Designing a minibinder against DNA-binding protein HU

The surface this binder covers on HU, a small protein that helps organize bacterial DNA, runs along one helix and spills onto the neighbouring helix and loops. It is largely hydrophobic toward one end and more polar toward the other. The binder, 74 residues long, faces it with its second and third helices. All structures and outcomes here are computed, with the effect of each edit inferred from predictions of the complex and never measured.

Target sequence: MSKSDLIEKIAEKSNITKSAATEIVNTILASLNEALKNSEDVSLVGFGTFSVQKREERMGRDPKTGSPITIAARNVVKFKPASGLKSLINQSPDSNSSKELS

Starting binder: GEEEEIEELENEIDDTEDDIDELAEAGPAELLVKVLNILNKMAKMAAKKPGVSVSSKRRMKNNAKRIIRIIQAQ

A model of the two together, with the target as the first chain:
Amino acid sequence: MSKSDLIEKIAEKSNITKSAATEIVNTILASLNEALKNSEDVSLVGFGTFSVQKREERMGRDPKTGSPITIAARNVVKFKPASGLKSLINQSPDSNSSKELS
Amino acid sequence: GEEEEIEELENEIDDTEDDIDELAEAGPAELLVKVLNILNKMAKMAAKKPGVSVSSKRRMKNNAKRIIRIIQAQ
Repeated sequence: MSKSDLIEKIAEKSNITKSAATEIVNTILASLNEALKNSEDVSLVGFGTFSVQKREERMGRDPKTGSPITIAARNVVKFKPASGLKSLINQSPDSNSSKELS
Repeated sequence: GEEEEIEELENEIDDTEDDIDELAEAGPAELLVKVLNILNKMAKMAAKKPGVSVSSKRRMKNNAKRIIRIIQAQ
């Protein structure tokens, strides 16, 4: 699903113009980017959490020469799915089992 | 100073919470209200974080307000 596909779905579901949906989606993404730039978690309840993790500088070896090299520190974005999303894509059986205990 | 600017931003974020509640009562865009609450909460968290610049805090606050204005213009 592309950004434009998402924009079309939002315009339809919210009964707004495609132009308005485009501006809204761009503004949402700008806020997510700003939060991640500030190393803040972006938590979307029921979906998951985006976070920024710092990878510290470390030593490695050049696979061609075997010589020691320095691998620079950098930031990476990680996504952790919520339990509900994990259940959805794996069809968790536990919610049906709970019904028998009453 | 900077302390007064942050306090003003926090007050504007609280006002934005009221605007979002009004949109929810009017009822046209349930999905967008959920997104607005998330964005405004993110702005609230950024406003309280010492390592975030005032300009970044202001941009996040303004983004939630921008979406509200777009919805109201429909």

Each candidate is made from the parent, the best design so far, and is compared with it. Edits always refer to the binder.

1. The first candidate is N37Y/M60L/Q72R. Binder M60, on helix 3, packs against target E34, while N37 and Q72 have no steady contact. Given these edits, the binder will likely bind the target better, and this candidate becomes the parent. L60 keeps E34 and also reaches target S31, whereas Y37 and R72 stay off the interface. A branched leucine may fit this spot well, but the gain belongs to the three edits together.

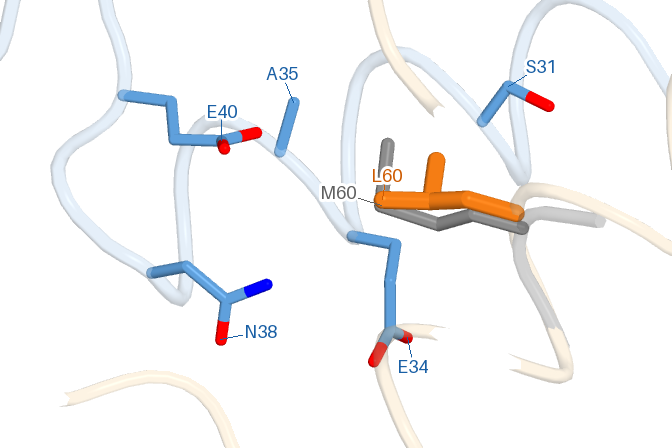
M60L beside target S31 and E34, with the old side chain gray, the new one orange and target residues blue. These views use one predicted model apiece and draw its polar contacts as dashes; the text follows the consensus of the predictions, so the two can differ.

2. Next is K49Y/I67Q. Binder K49, in a loop, hydrogen-bonds to the backbone of target N38 and S39, and I67 on helix 3 packs against target I24 and T27. The predicted outcome for engagement of the target is a large loss, and the parent stays. The candidate cannot be placed reliably, so its contacts are unknown. Tyrosine removes lysine's charged amine and glutamine puts a polar amide against a hydrophobic patch; either could be responsible.

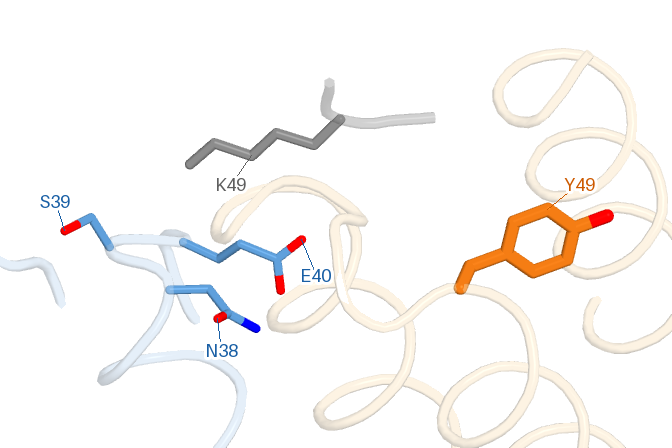
K49Y, laid onto the parent's pose, near target N38, S39 and E40.

3. In L32G/R66S, the binder's L32 on helix 2 rests on target S14 and I24, and its R66 on helix 3 packs and forms a salt bridge with target E23. In the prediction, the pair appears to impair binding severely, and it is dropped. No trustworthy pose emerges. Glycine removes the packing side chain and tends to loosen a helix, while serine cannot supply the salt bridge, so both are plausible causes.

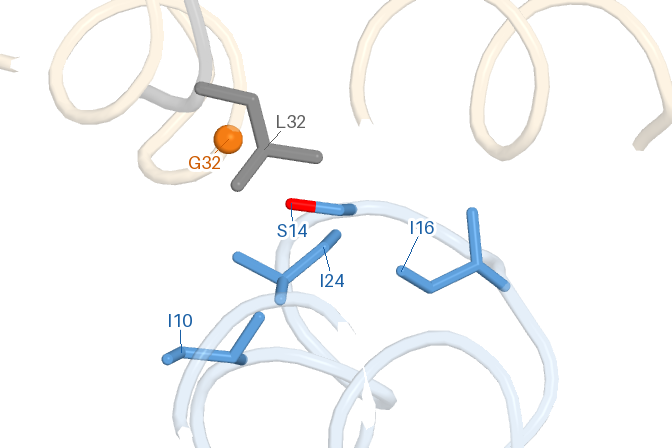
L32G near target I10, S14, I16 and I24.

4. R59Q/I67M changes two residues on binder helix 3. R59 forms a salt bridge with target E34, though it also lies near the like charge of target K37, and I67 sits on target I24 and T27. The computed outcome is a greatly destabilized complex, so the parent stands. Again the binder's position is uncertain. Glutamine gives up the charge pairing, and methionine, though hydrophobic, is more flexible than isoleucine and may fit less snugly.

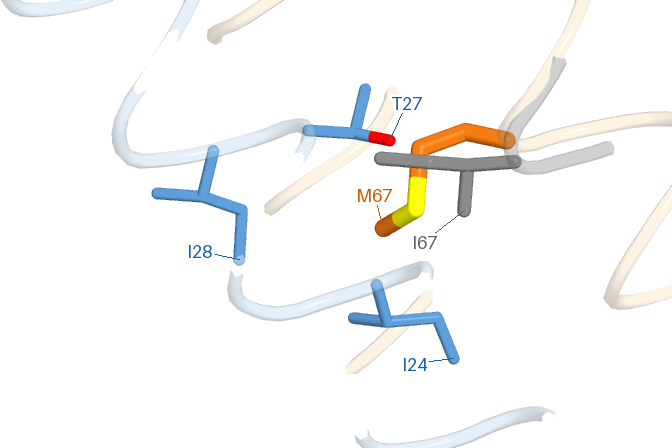
I67M near target I24, T27 and I28.

5. K49R/R59K swaps two basic residues of the binder. K49 bonds to the backbone of target N38 and S39, and R59 pairs with target E34. The swap makes predicted binding about the same and is not kept. R49 retains the bond to N38 and adds packing and a salt bridge with target E40, while K59 loses the E34 bridge and remains near target K37. The gain and loss may cancel, or neither may matter much.

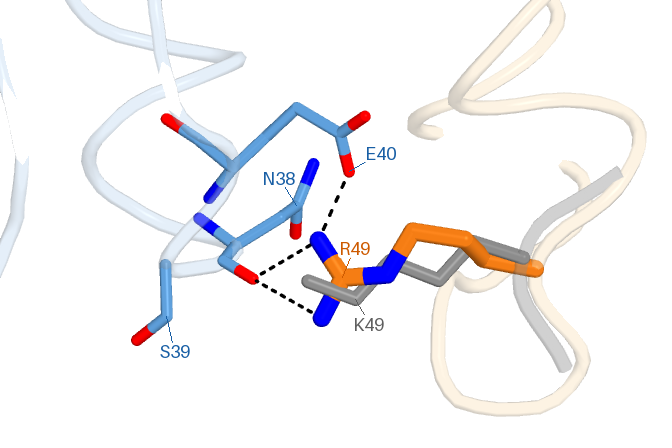
K49R beside target N38, S39 and E40.

6. G1S/A64V alters the binder's first residue and a position on helix 3, neither in steady contact with the target. It yields a binder expected to grip the target more firmly, and this becomes the parent. S1 and V64 make no steady contact either, and binder M42 stops packing on target S31. The contacts do not explain the gain; an effect on the binder's own fold is possible.

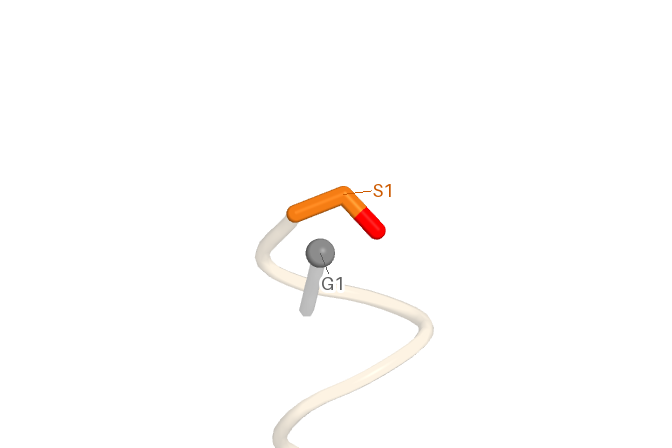
G1S, with no target residue close enough to be drawn.

7. E30P/M45K falls on binder helix 2, where E30 has no steady target contact and M45 only grazes target E40. With these edits the binder is predicted to bind better, and both are carried into a new parent. P30 stays clear of the target, and K45 still only grazes E40, so the contacts offer no clear reason. Proline may steady the start of the helix, and the more positive net charge may suit the target's nearby glutamates.

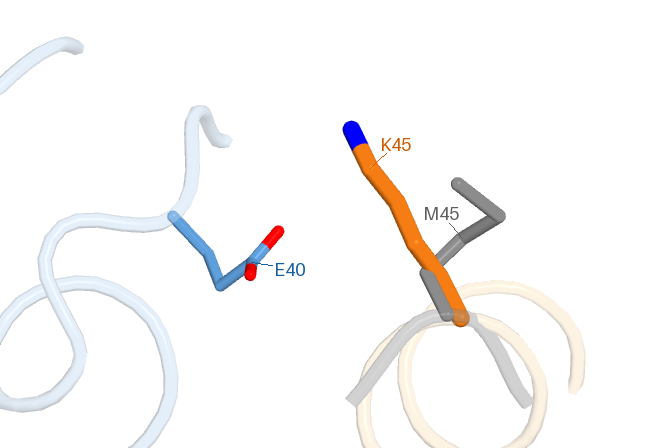
M45K near target E40.

8. Consider R66N/Q74W. In this parent, binder R66 only brushes target E23 and T27, while the terminal Q74 packs on target I16 and A20 and hydrogen-bonds to the backbone of T17. The modelled result is a large loss of engagement, and the edits are discarded. N66 has no steady contact, and W74 packs on target I16 and I24 without the hydrogen bond. Binder L32 also loses target S14, and binder I70 loses target A20, suggesting that the bulky ring may disturb nearby packing.

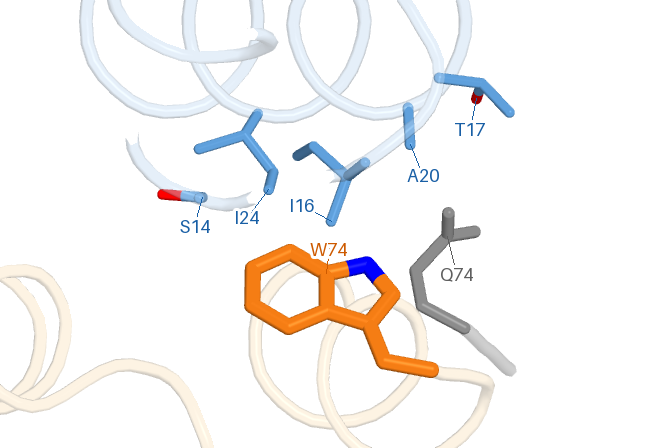
Q74W among target I16, T17, A20 and I24.

9. S56K/L60A edits the polar end of the interface, where binder S56 hydrogen-bonds to target E34 and N38, and L60 packs on target S31 and E34. It appears to impair predicted binding greatly and is not adopted. K56 merely skims N38, and A60 hardly reaches E34. Binder K49 and R59 lose their salt bridges, although K49 and N63 find new hydrogen bonds. Lysine is probably too long to stand in for serine, and alanine too short to fill leucine's place.

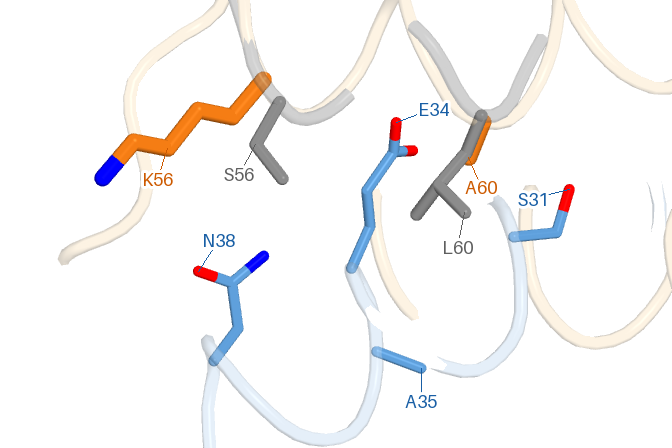
S56K and L60A beside target S31, E34, A35 and N38.

10. T16S/L60M changes binder T16, on helix 1 and without steady target contact, and L60, which lies on target S31 and E34. The complex is computed to be about as stable as before, so the parent is retained. S16 stays off the interface, and M60 packs on target E34 and A35. Either sizeable hydrophobic residue seems to serve here, which cautions against crediting M60L alone for the gain in candidate 1.

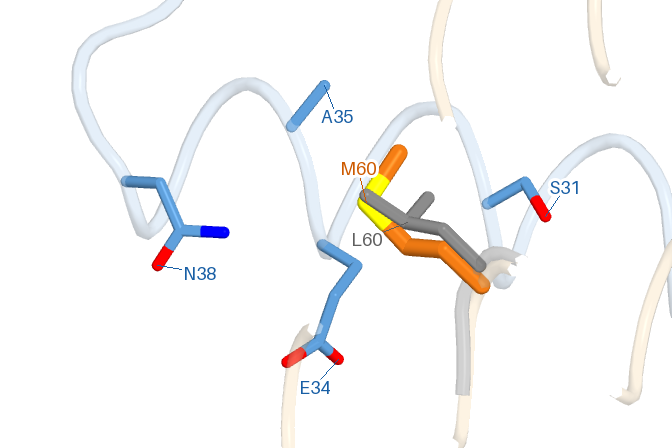
L60M beside target S31, E34 and A35.

11. In K49R/L60N/I71F, binder K49 starts out packed and salt-bridged to target E40, L60 covers target S31 and E34, and I71 lightly touches target I24. These edits make predicted binding much weaker and are rejected. R49 keeps E40 and adds a bond to the backbone of target N38. However, N60 makes only glancing contact, F71 has no steady contact, and binder L32 loses target S14 and I24. Since K49R was tolerated in candidate 5, the polar N60 and bulky F71 are likelier causes.

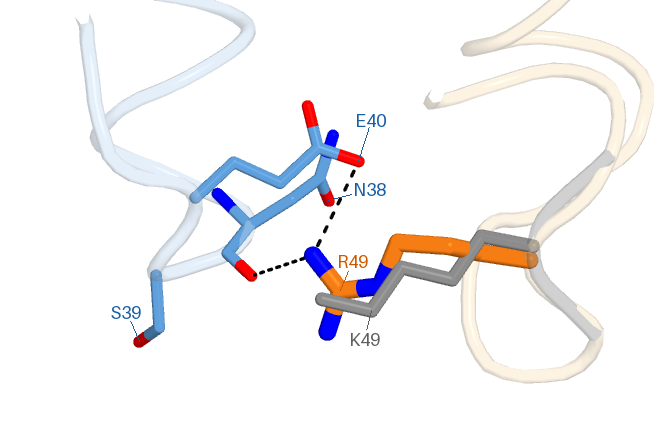
K49R near target N38, S39 and E40.

12. R59K/I67L/I70V makes three conservative edits on binder helix 3. R59 pairs with target E34, I67 packs on target I24 and T27, and I70 on target A20, E23 and I24. The resulting binder is predicted to grip far less firmly, and the parent stays. K59 packs on E34 without a salt bridge, while L67 and V70 keep their predecessors' partners, so the contacts explain little. As R59K was tolerated in candidate 5, the exact shape of the isoleucines may matter, although R49 may have compensated there.

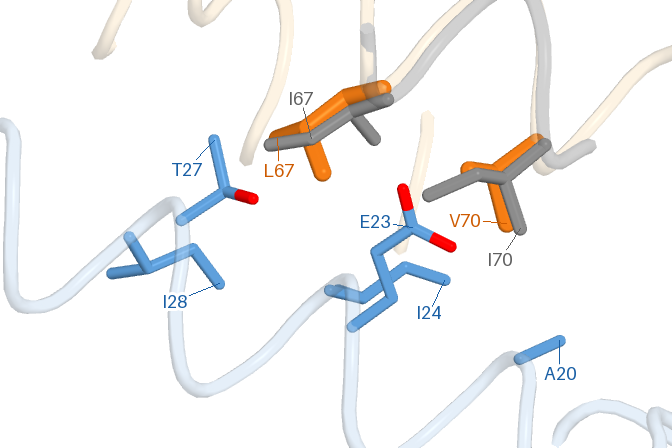
I67L and I70V against target A20, E23, I24 and T27.

13. L31Q/L32I edits neighbours on binder helix 2: L31 grazes target S14, and L32 packs on target S14 and I24. Given this pair, the binder will likely bind about as well as before, and the parent is unchanged. Q31 has no steady contact, I32 keeps only I24, and binder R66 gains packing on target E23. Hydrophobic cover of I24 may matter more than touching S14.

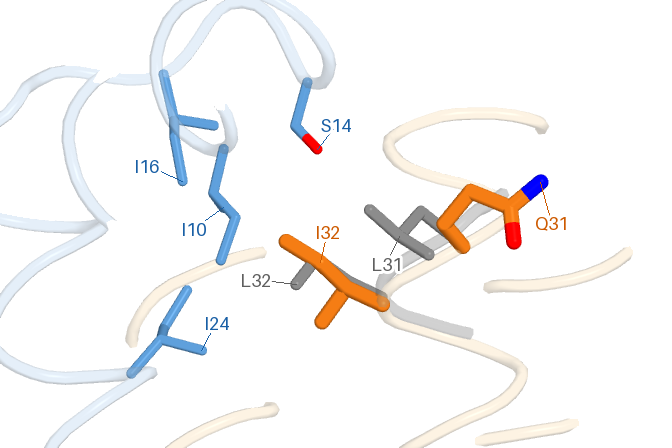
L31Q and L32I near target S14, I16 and I24.

14. S56L/I70Q replaces binder S56, which hydrogen-bonds to target E34 and N38, and I70, which packs on target A20, E23 and I24. The predicted outcome is a large loss, and neither edit is kept. L56 touches the same residues but cannot hydrogen-bond through its side chain, Q70 loses A20, and binder L60 slips off E34 as nearby contacts rearrange. Each edit plausibly mismatches its site, putting a hydrocarbon among polar groups or an amide on a hydrophobic patch.

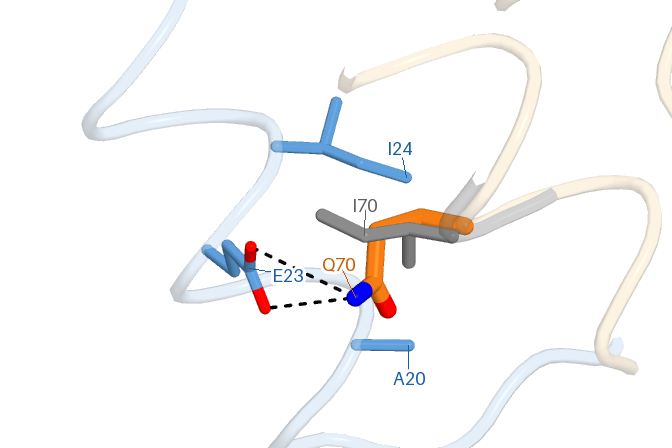
I70Q beside target A20, E23 and I24.

15. R59W/I70K removes binder R59, the salt-bridge partner of target E34, and I70, which lies on target A20, E23 and I24. The model suggests that this impairs binding severely, so the parent remains. No dependable pose is found. Tryptophan cannot pair with the glutamate's charge, and lysine, despite the nearby E23, probably covers A20 and I24 poorly.

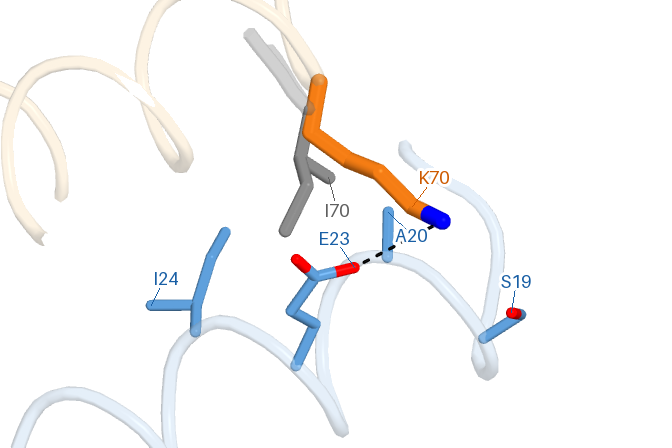
I70K near target S19, A20, E23 and I24.

16. In L39T/Q74M, binder L39 on helix 2 packs on target I28, and Q74 touches target I16 and A20 while bonding to the T17 backbone. The computed complex is strongly destabilized, and the candidate is set aside. T39 leaves I28 and just brushes target S31, while M74 keeps only I16. Binder I67 loses target I24, and binder M42 shifts from target L32 to A35 and V42. Threonine is probably too small and polar for I28, and methionine, like tryptophan earlier, fails to replace glutamine's hydrogen bond.

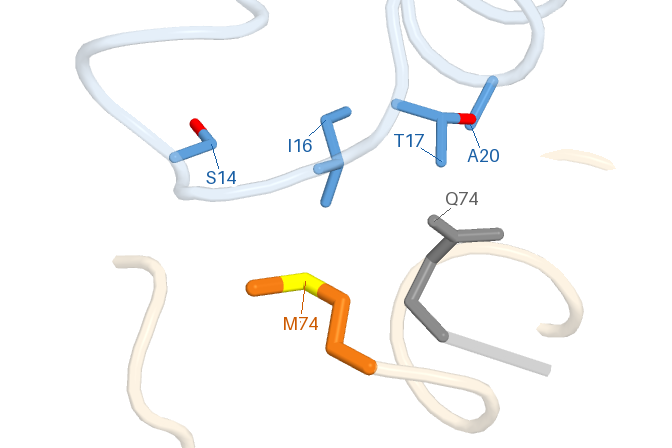
Q74M near target I16, T17 and A20.

17. I6L/K45R changes binder I6, on helix 1 and without steady target contact, and K45, which grazes target E40. The edits leave predicted binding essentially no different and are not carried forward. Neither L6 nor R45 contacts the target steadily, as might be expected of similar side chains at peripheral positions.

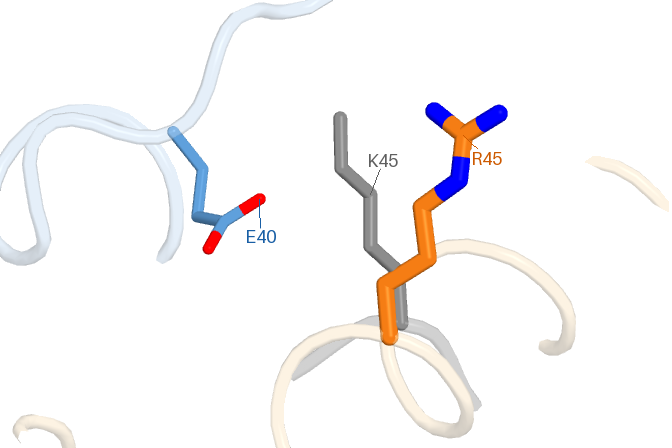
K45R near target E40.

The best design overall is candidate 7, which carries G1S/E30P/N37Y/M45K/M60L/A64V/Q72R. Its interface is confidently modelled, and it is predicted to bind far better than the starting binder.

Final binder: SEEEEIEELENEIDDTEDDIDELAEAGPAPLLVKVLYILNKMAKKAAKKPGVSVSSKRRLKNNVKRIIRIIRAQ

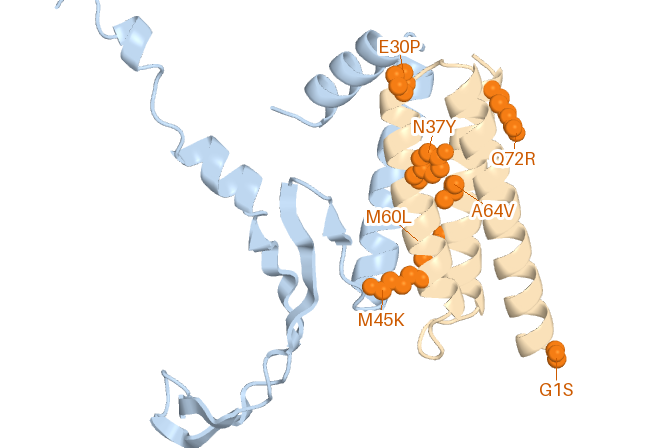
The final complex, with the target pale blue, the binder pale orange and side chains that differ from the start as orange spheres.

What does this target want? Every candidate combines edits, so the preferences at single positions are inferences. At the hydrophobic end, the predictions favor leucine or isoleucine at binder position 32, leucine at 39, and isoleucine at both 67 and 70, together covering target A20, I24, T27 and I28. Glutamine at 74 closes this end by bonding to the target's T17 backbone. Binder V35, M42, V52 and N63 also contact the target but are never varied.

At the polar end, the predictions favor a small hydrogen-bonding serine at binder 56 for target E34 and N38, with leucine or methionine beside it at 60. They also favor lysine or arginine at binder 49, near target E40, and a basic residue at 59, preferably arginine, for target E34.

The predictions disfavor shrinking the binder's packing residues or making them polar, reshaping its isoleucines 67 and 70, and trading the hydrogen bonds at 56 and 74 for bulk. The gains come from candidates that preserve these contacts and mostly edit positions outside the interface, for reasons the contacts leave largely unexplained.